# Fitting a nanobody to a tyrosine-rich surface

A tyrosine has a broad ring that favors nonpolar company and a hydroxyl group that needs water or a hydrogen-bond partner. A site full of tyrosines therefore asks a binder to cover rings without stranding polar groups. That is the problem a nanobody faces on this DUF4440 domain-containing protein from Bacillales.

Target sequence: MNYEEALKKYIEATNTHDFNNVKKVLHDKAIYWFTNKTCTSISDIQNYFENAWKLIKEEVYTAKDIQWISTDQNSATCIYTYHYEGYYNGKLVSGNGRATNIFIKTNNNEWKLIHEHLSSLA

Starting nanobody: QLQLVESGGGLVQAGGSLRLSCTASGSADIMGWFRQGPGKEREFVASILVGDGSTYYVDSVKGRFTISRDNAKNTLYLQMNSLKSEDTAVYYCAALLLTGLSEWEHWGKGTRVTVSS

Predicted starting complex, target first:
Amino acid sequence: MNYEEALKKYIEATNTHDFNNVKKVLHDKAIYWFTNKTCTSISDIQNYFENAWKLIKEEVYTAKDIQWISTDQNSATCIYTYHYEGYYNGKLVSGNGRATNIFIKTNNNEWKLIHEHLSSLA
Amino acid sequence: QLQLVESGGGLVQAGGSLRLSCTASGSADIMGWFRQGPGKEREFVASILVGDGSTYYVDSVKGRFTISRDNAKNTLYLQMNSLKSEDTAVYYCAALLLTGLSEWEHWGKGTRVTVSS
Repeated sequence: MNYEEALKKYIEATNTHDFNNVKKVLHDKAIYWFTNKTCTSISDIQNYFENAWKLIKEEVYTAKDIQWISTDQNSATCIYTYHYEGYYNGKLVSGNGRATNIFIKTNNNEWKLIHEHLSSLA
Repeated sequence: QLQLVESGGGLVQAGGSLRLSCTASGSADIMGWFRQGPGKEREFVASILVGDGSTYYVDSVKGRFTISRDNAKNTLYLQMNSLKSEDTAVYYCAALLLTGLSEWEHWGKGTRVTVSS
């Protein structure tokens, strides 16, 4: 629908822990800059998501303090603080960081995520 | 950039002991050891949560291997006792920071352990 809804749907898809749901909200040319790894294909992104979900079970990812810093008819960029928690070998673990997401509007009027950059708080 | 440097590998007879070391150039939230035997995929061996010292092991090494960490030296250890020929592998130090979609992202170049019969 609009780009604010696109971010909500992306977060919801991530929390399903099923990459088929995440893939629906990704642009086919999406690029991820994870803290220590660049993923430039859907296959690379899928492998990263699925490996991360195997490592930290039942992960819940949330976004706080969302700011839309650049928006127009066909593109939108936001920044936010993320929080997650989940289980490593049964032990509750959690973390925080920063995210930048870029969404673009495709020719069928759907908003897709084309870039995510994750970094530490500092 | 977190750098991990392993040492302590070598040739040892079955039943013997060996201690591996891994010096880290920075902080991590979880550190661990993996190994890759001839013609096999890299596999998890042991890990330690840096914050509270909780340890985890693959079943095949429980009771024989001990993971530990010296906070002052920023060094991870793997004490390997009662070594078997099946333990022959390149051993890799690994580390991760707990972030959104965490993964083992930092790896050493490995140190070779050969257990002779």

All structures and binding changes here are computed rather than measured. Residues are numbered sequentially along each chain, with no antibody numbering scheme, and belong to the binder unless marked as the target's. Each trial modifies the working design, the best one so far, and is compared with it.

## The framework face and the long loop

With Y to Q at position 56, predicted binding is reduced. On the nanobody's side face, Y56 rests against target Y88 and N89, whereas glutamine reaches only the asparagine. Losing the ring contact is a plausible cause, though contacts also shift in the long CDR3 loop.

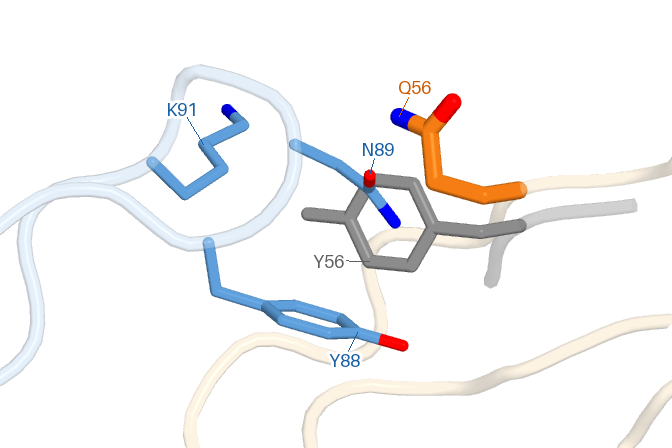
Y to Q at position 56 near target Y88, N89 and K91, with the old side chain gray, the new one orange and target residues blue. These views use one predicted model apiece and draw its polar contacts as dashes; the text counts only contacts that most of the models share.

Carrying T to D at position 99, in that loop, the binder roughly matches the working design in modelled affinity. Its backbone hydrogen bond moves from target Y84 to target Y82, and aspartate touches target T35. Elsewhere, E103 gains a salt bridge while E105 loses contacts, so the changes may cancel. T99 stays.

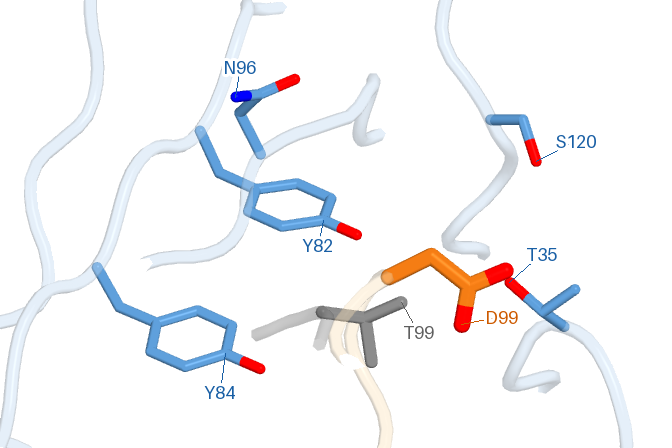
T to D at position 99, with target T35, Y82 and Y84.

With E to V at position 103, predicted affinity rises. Valine keeps glutamate's contacts with target Y48 and N51 and adds target A52. A compact nonpolar group probably suits this helix face better than a flexible, charged one. V103 joins the working design.

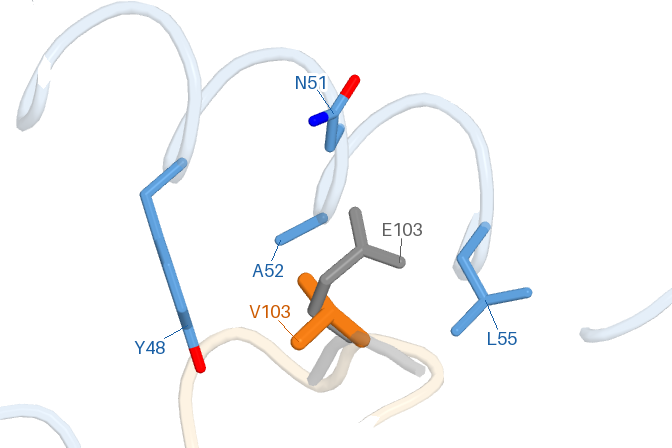
E to V at position 103, beside target Y48, N51 and A52.

Y to L at position 56 appears to impair binding in the model. Like glutamine, leucine keeps target N89 but loses target Y88. Since both polar and nonpolar replacements fall short, the reach and flat shape of tyrosine likely matter.

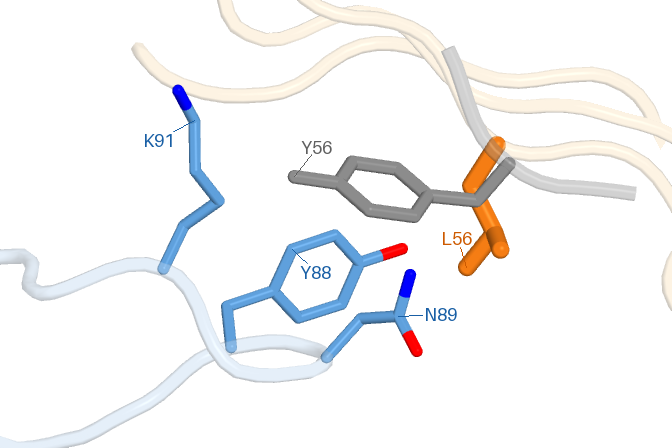
Y to L at position 56, near target Y88 and N89.

Binding-wise, the variant with G to I at position 100, V to Y at position 103 and W to V at position 104 is predicted to be greatly impaired. The original residues meet target Y82 and the helix spanning target Y48 to L55. The variant cannot be placed reliably, and no single replacement can be blamed.

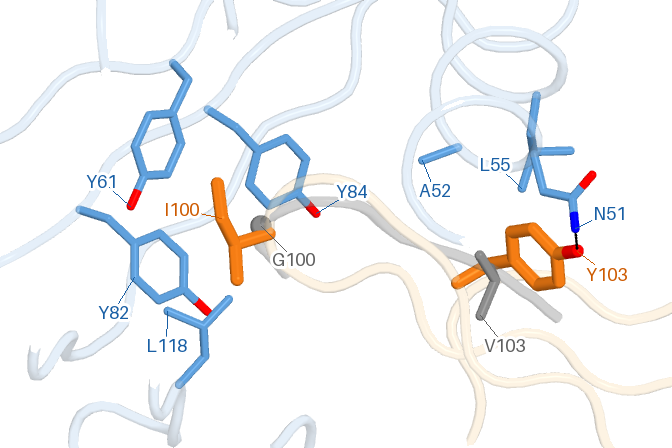
G to I at position 100 and V to Y at position 103, with target N51, A52 and Y82.

S to Y at position 47 is flagged by the model as probably far looser than the working design. Serine hydrogen-bonds to target Y88, while the variant has no dependable bound arrangement. A bulky ring may simply not fit here.

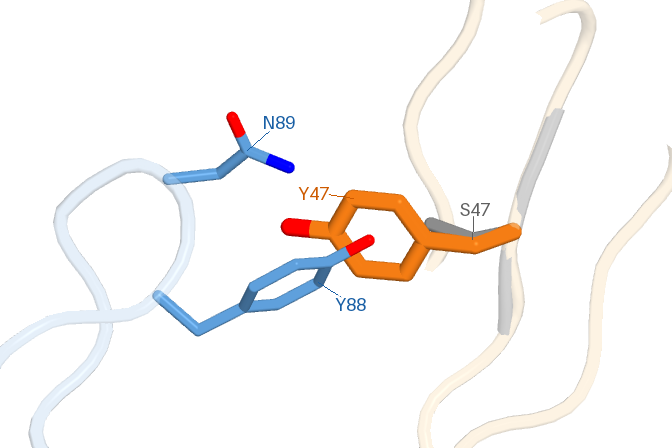
S to Y at position 47, overlaid on the earlier design's pose beside target Y88 and N89.

## The loop's tip, base and neighbors

With G to R at position 100, V to P at position 103 and W to Y at position 104, predicted binding is roughly maintained. Where glycine offers a backbone hydrogen bond to target Y82, arginine reaches into a pocket, hydrogen-bonding to target Y10 and T14 and forming a salt bridge with target E116. Proline keeps valine's helix contacts, and tyrosine still touches target L55 while adding a hydrogen bond to target Y88. These extra contacts do not explain the level result, and the working design stands.

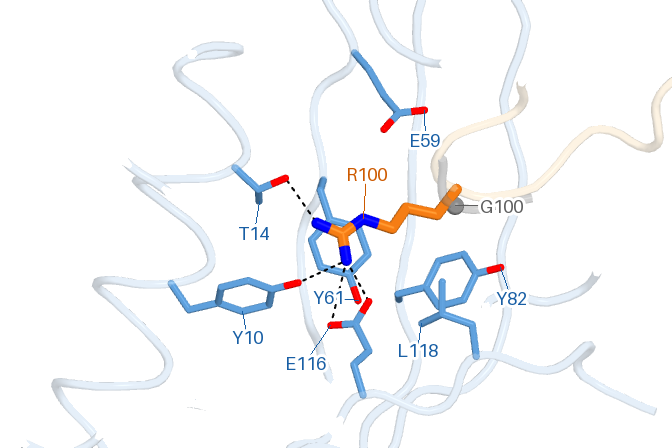
G to R at position 100, among target Y10, T14, Y82 and E116.

Carrying L to I at position 49, L to Y at position 96 and L to N at position 98, the binder forms a much weaker predicted interaction. Isoleucine preserves contact with target Y88 and K91. Tyrosine meets target L55 and Y84, where L96 only grazes the former. But asparagine gives up leucine's contact with target V93, and L101 loses part of its hold on the helix. Those losses may outweigh the gains.

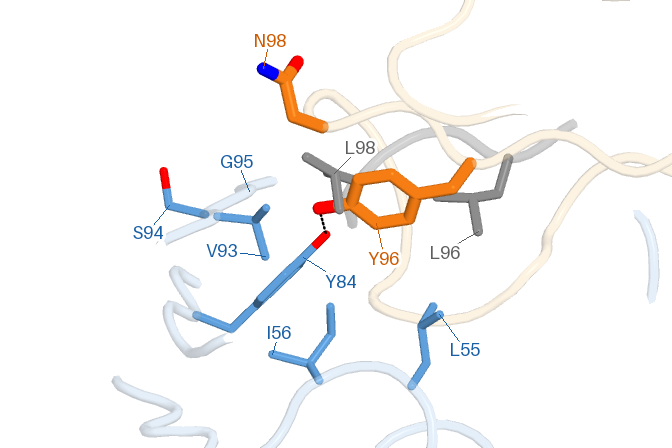
L to N at position 98 and L to Y at position 96, with target L55, Y84 and V93.

With S to A at position 47, L to D at position 96 and L to F at position 98, computed affinity falls sharply. No trustworthy complex emerges. Alanine lacks the hydroxyl that bonds to target Y88, aspartate would bring charge near target L55, and phenylalanine could crowd target V93. Any of these might contribute.

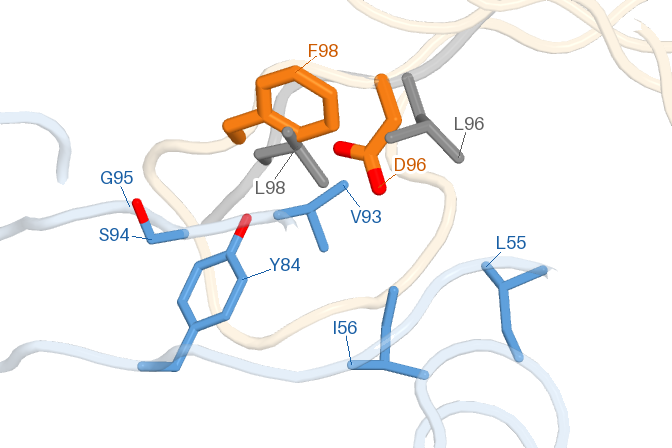
L to F at position 98 and L to D at position 96, with target L55, Y84 and V93.

L to Y at position 96, now alone, appears to impair modelled binding severely. Although leucine only brushes target L55, this replacement leaves the binder's placement uncertain. L96 may help shape the loop, which would fit the poor showing of the combinations that alter it.

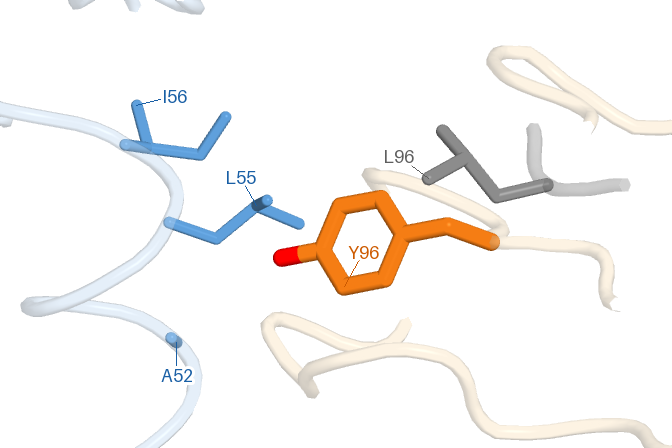
L to Y at position 96, near target A52, L55 and I56.

For binding, the variant with I to W at position 30 is predicted to be much worse. Isoleucine, in the neighboring CDR1 loop, lies against target Y88. Tryptophan yields no convincing fit, perhaps because its double ring needs too much room.

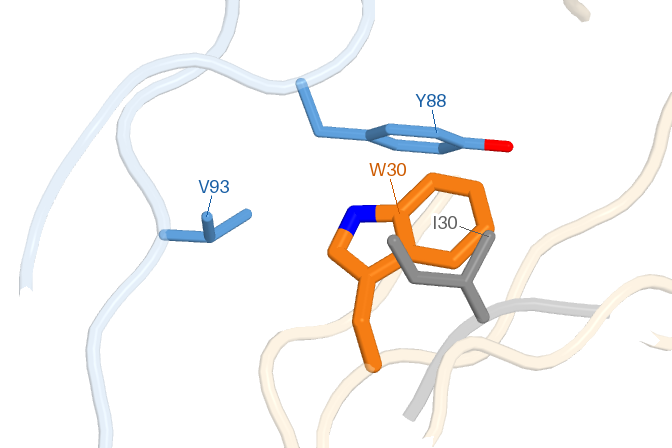
I to W at position 30, with target Y88 and V93.

L to G at position 101 registers in the model as probably far looser. Leucine nestles among target F34, Y48, F49 and A52, whereas glycine hardly reaches the first two, and the backbone hydrogen bonds at positions 100 and 101 disappear. Removing the side chain likely leaves a cavity and a floppier loop.

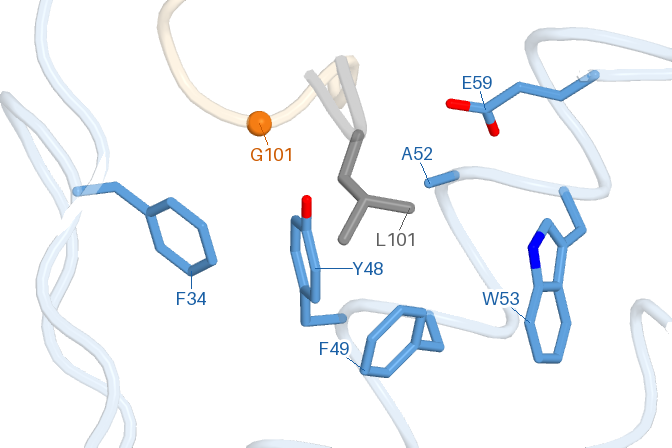
L to G at position 101, among target F34, Y48, F49 and A52.

## Between the target's helix and strands, and along the rim

With S to A at position 102, binding is expected to weaken. Alanine trades serine's hydrogen bond to target Y84 for nonpolar contact with target I56 and Y84, and L101 loses its backbone bond to target Y48. A methyl group seems too little compensation.

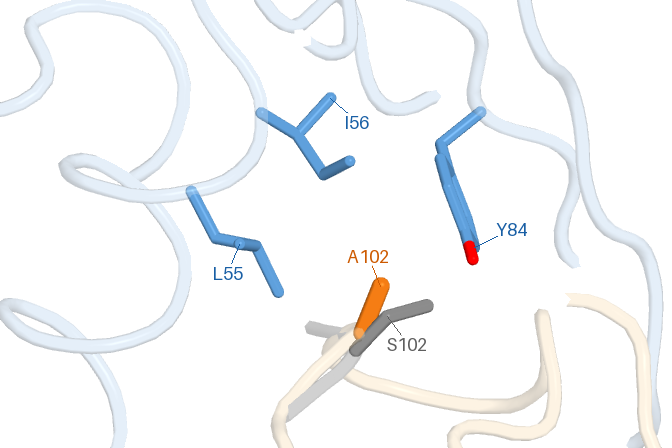
S to A at position 102, beside target I56 and Y84.

Carrying Y to F at position 56, L to R at position 96 and E to D at position 105, the binder has a far weaker computed interaction. Beforehand, Y56 touches target Y88 and N89, L96 skims target L55, and E105 meets target N36. The new contacts cannot be assigned with confidence. Position 96 is a suspect given earlier trials, but this one does not isolate it.

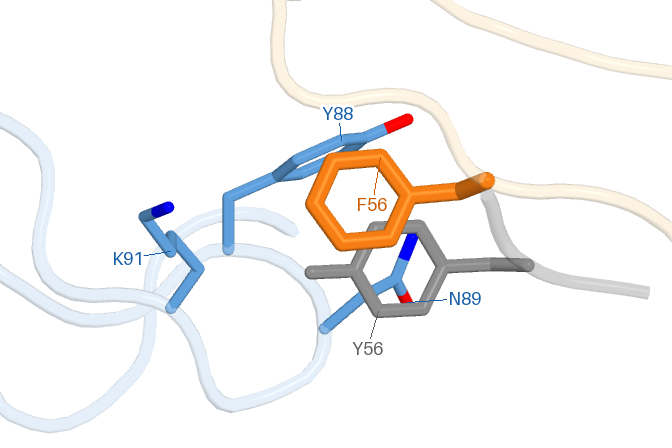
Y to F at position 56, near target Y88 and N89.

With T to D at position 99, L to R at position 101 and S to P at position 102, predicted affinity rises. Arginine retains leucine's contact with target F34 and F49, then extends to hydrogen-bond with target Y10 and T14 and form salt bridges with target E59 and E116. Its hydrocarbon stem and charged tip seem suited to a pocket with aromatic walls and an acidic end.

Positions 99 and 102 both give up hydrogen bonds to target Y84. Aspartate bonds to target T35 instead, while proline sits against target L55, I56 and Y84 and may stiffen the loop as alanine cannot. All three replacements are carried forward and share the credit.

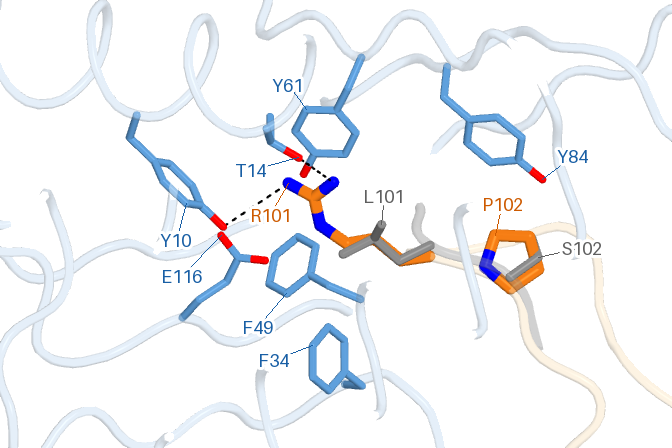
L to R at position 101 and S to P at position 102, with target Y10, T14, Y84 and E116.

R to N at position 101 appears to impair predicted binding. The shorter, neutral asparagine touches target F34 and Y48 but loses the salt bridges and the hydrogen bonds to target Y10 and T14. This suggests that arginine's reach and charge matter, and R101 stays.

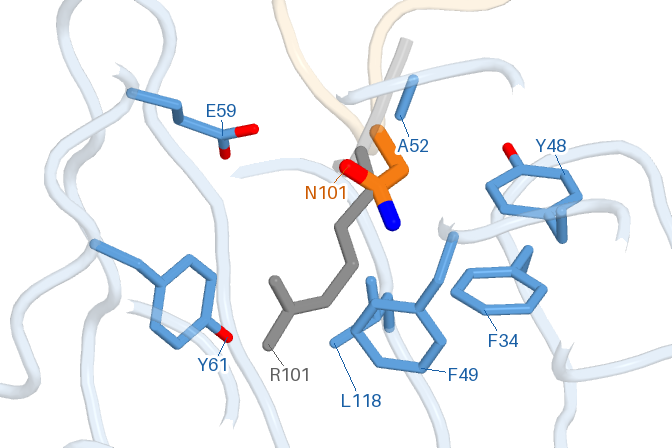
R to N at position 101, with target F34, Y48 and E59.

## The whole interface

The best design combines D99, R101, P102 and V103. It is predicted to bind far better than the starting nanobody, through a confidently modelled interface.

Final sequence: QLQLVESGGGLVQAGGSLRLSCTASGSADIMGWFRQGPGKEREFVASILVGDGSTYYVDSVKGRFTISRDNAKNTLYLQMNSLKSEDTAVYYCAALLLDGRPVWEHWGKGTRVTVSS

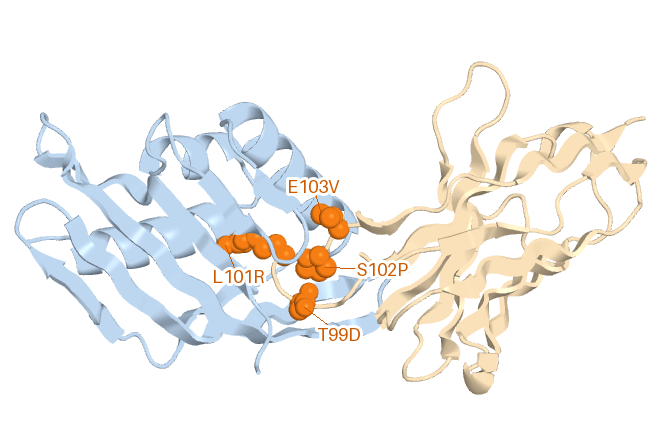
The final complex, with the target pale blue, the binder pale orange and side chains that differ from the start as orange spheres.

The predictions favor a long, positive side chain at position 101, passing the target's aromatic rings to reach target E59 and E116. Beside it, they favor compact nonpolar valine at 103 against the helix, and they accept P102 and D99 in combination with R101. Around target Y88, they favor keeping a modest hydrophobic group at 30, a small hydroxyl at 47 and tyrosine at 56.

They argue against large rings at 30 or 47, losing the ring at 56, shortening the side chain at 101, or putting alanine alone at 102. L96 is best left in place, because every variant that changes it is predicted to bind far worse, despite its modest contact with the target.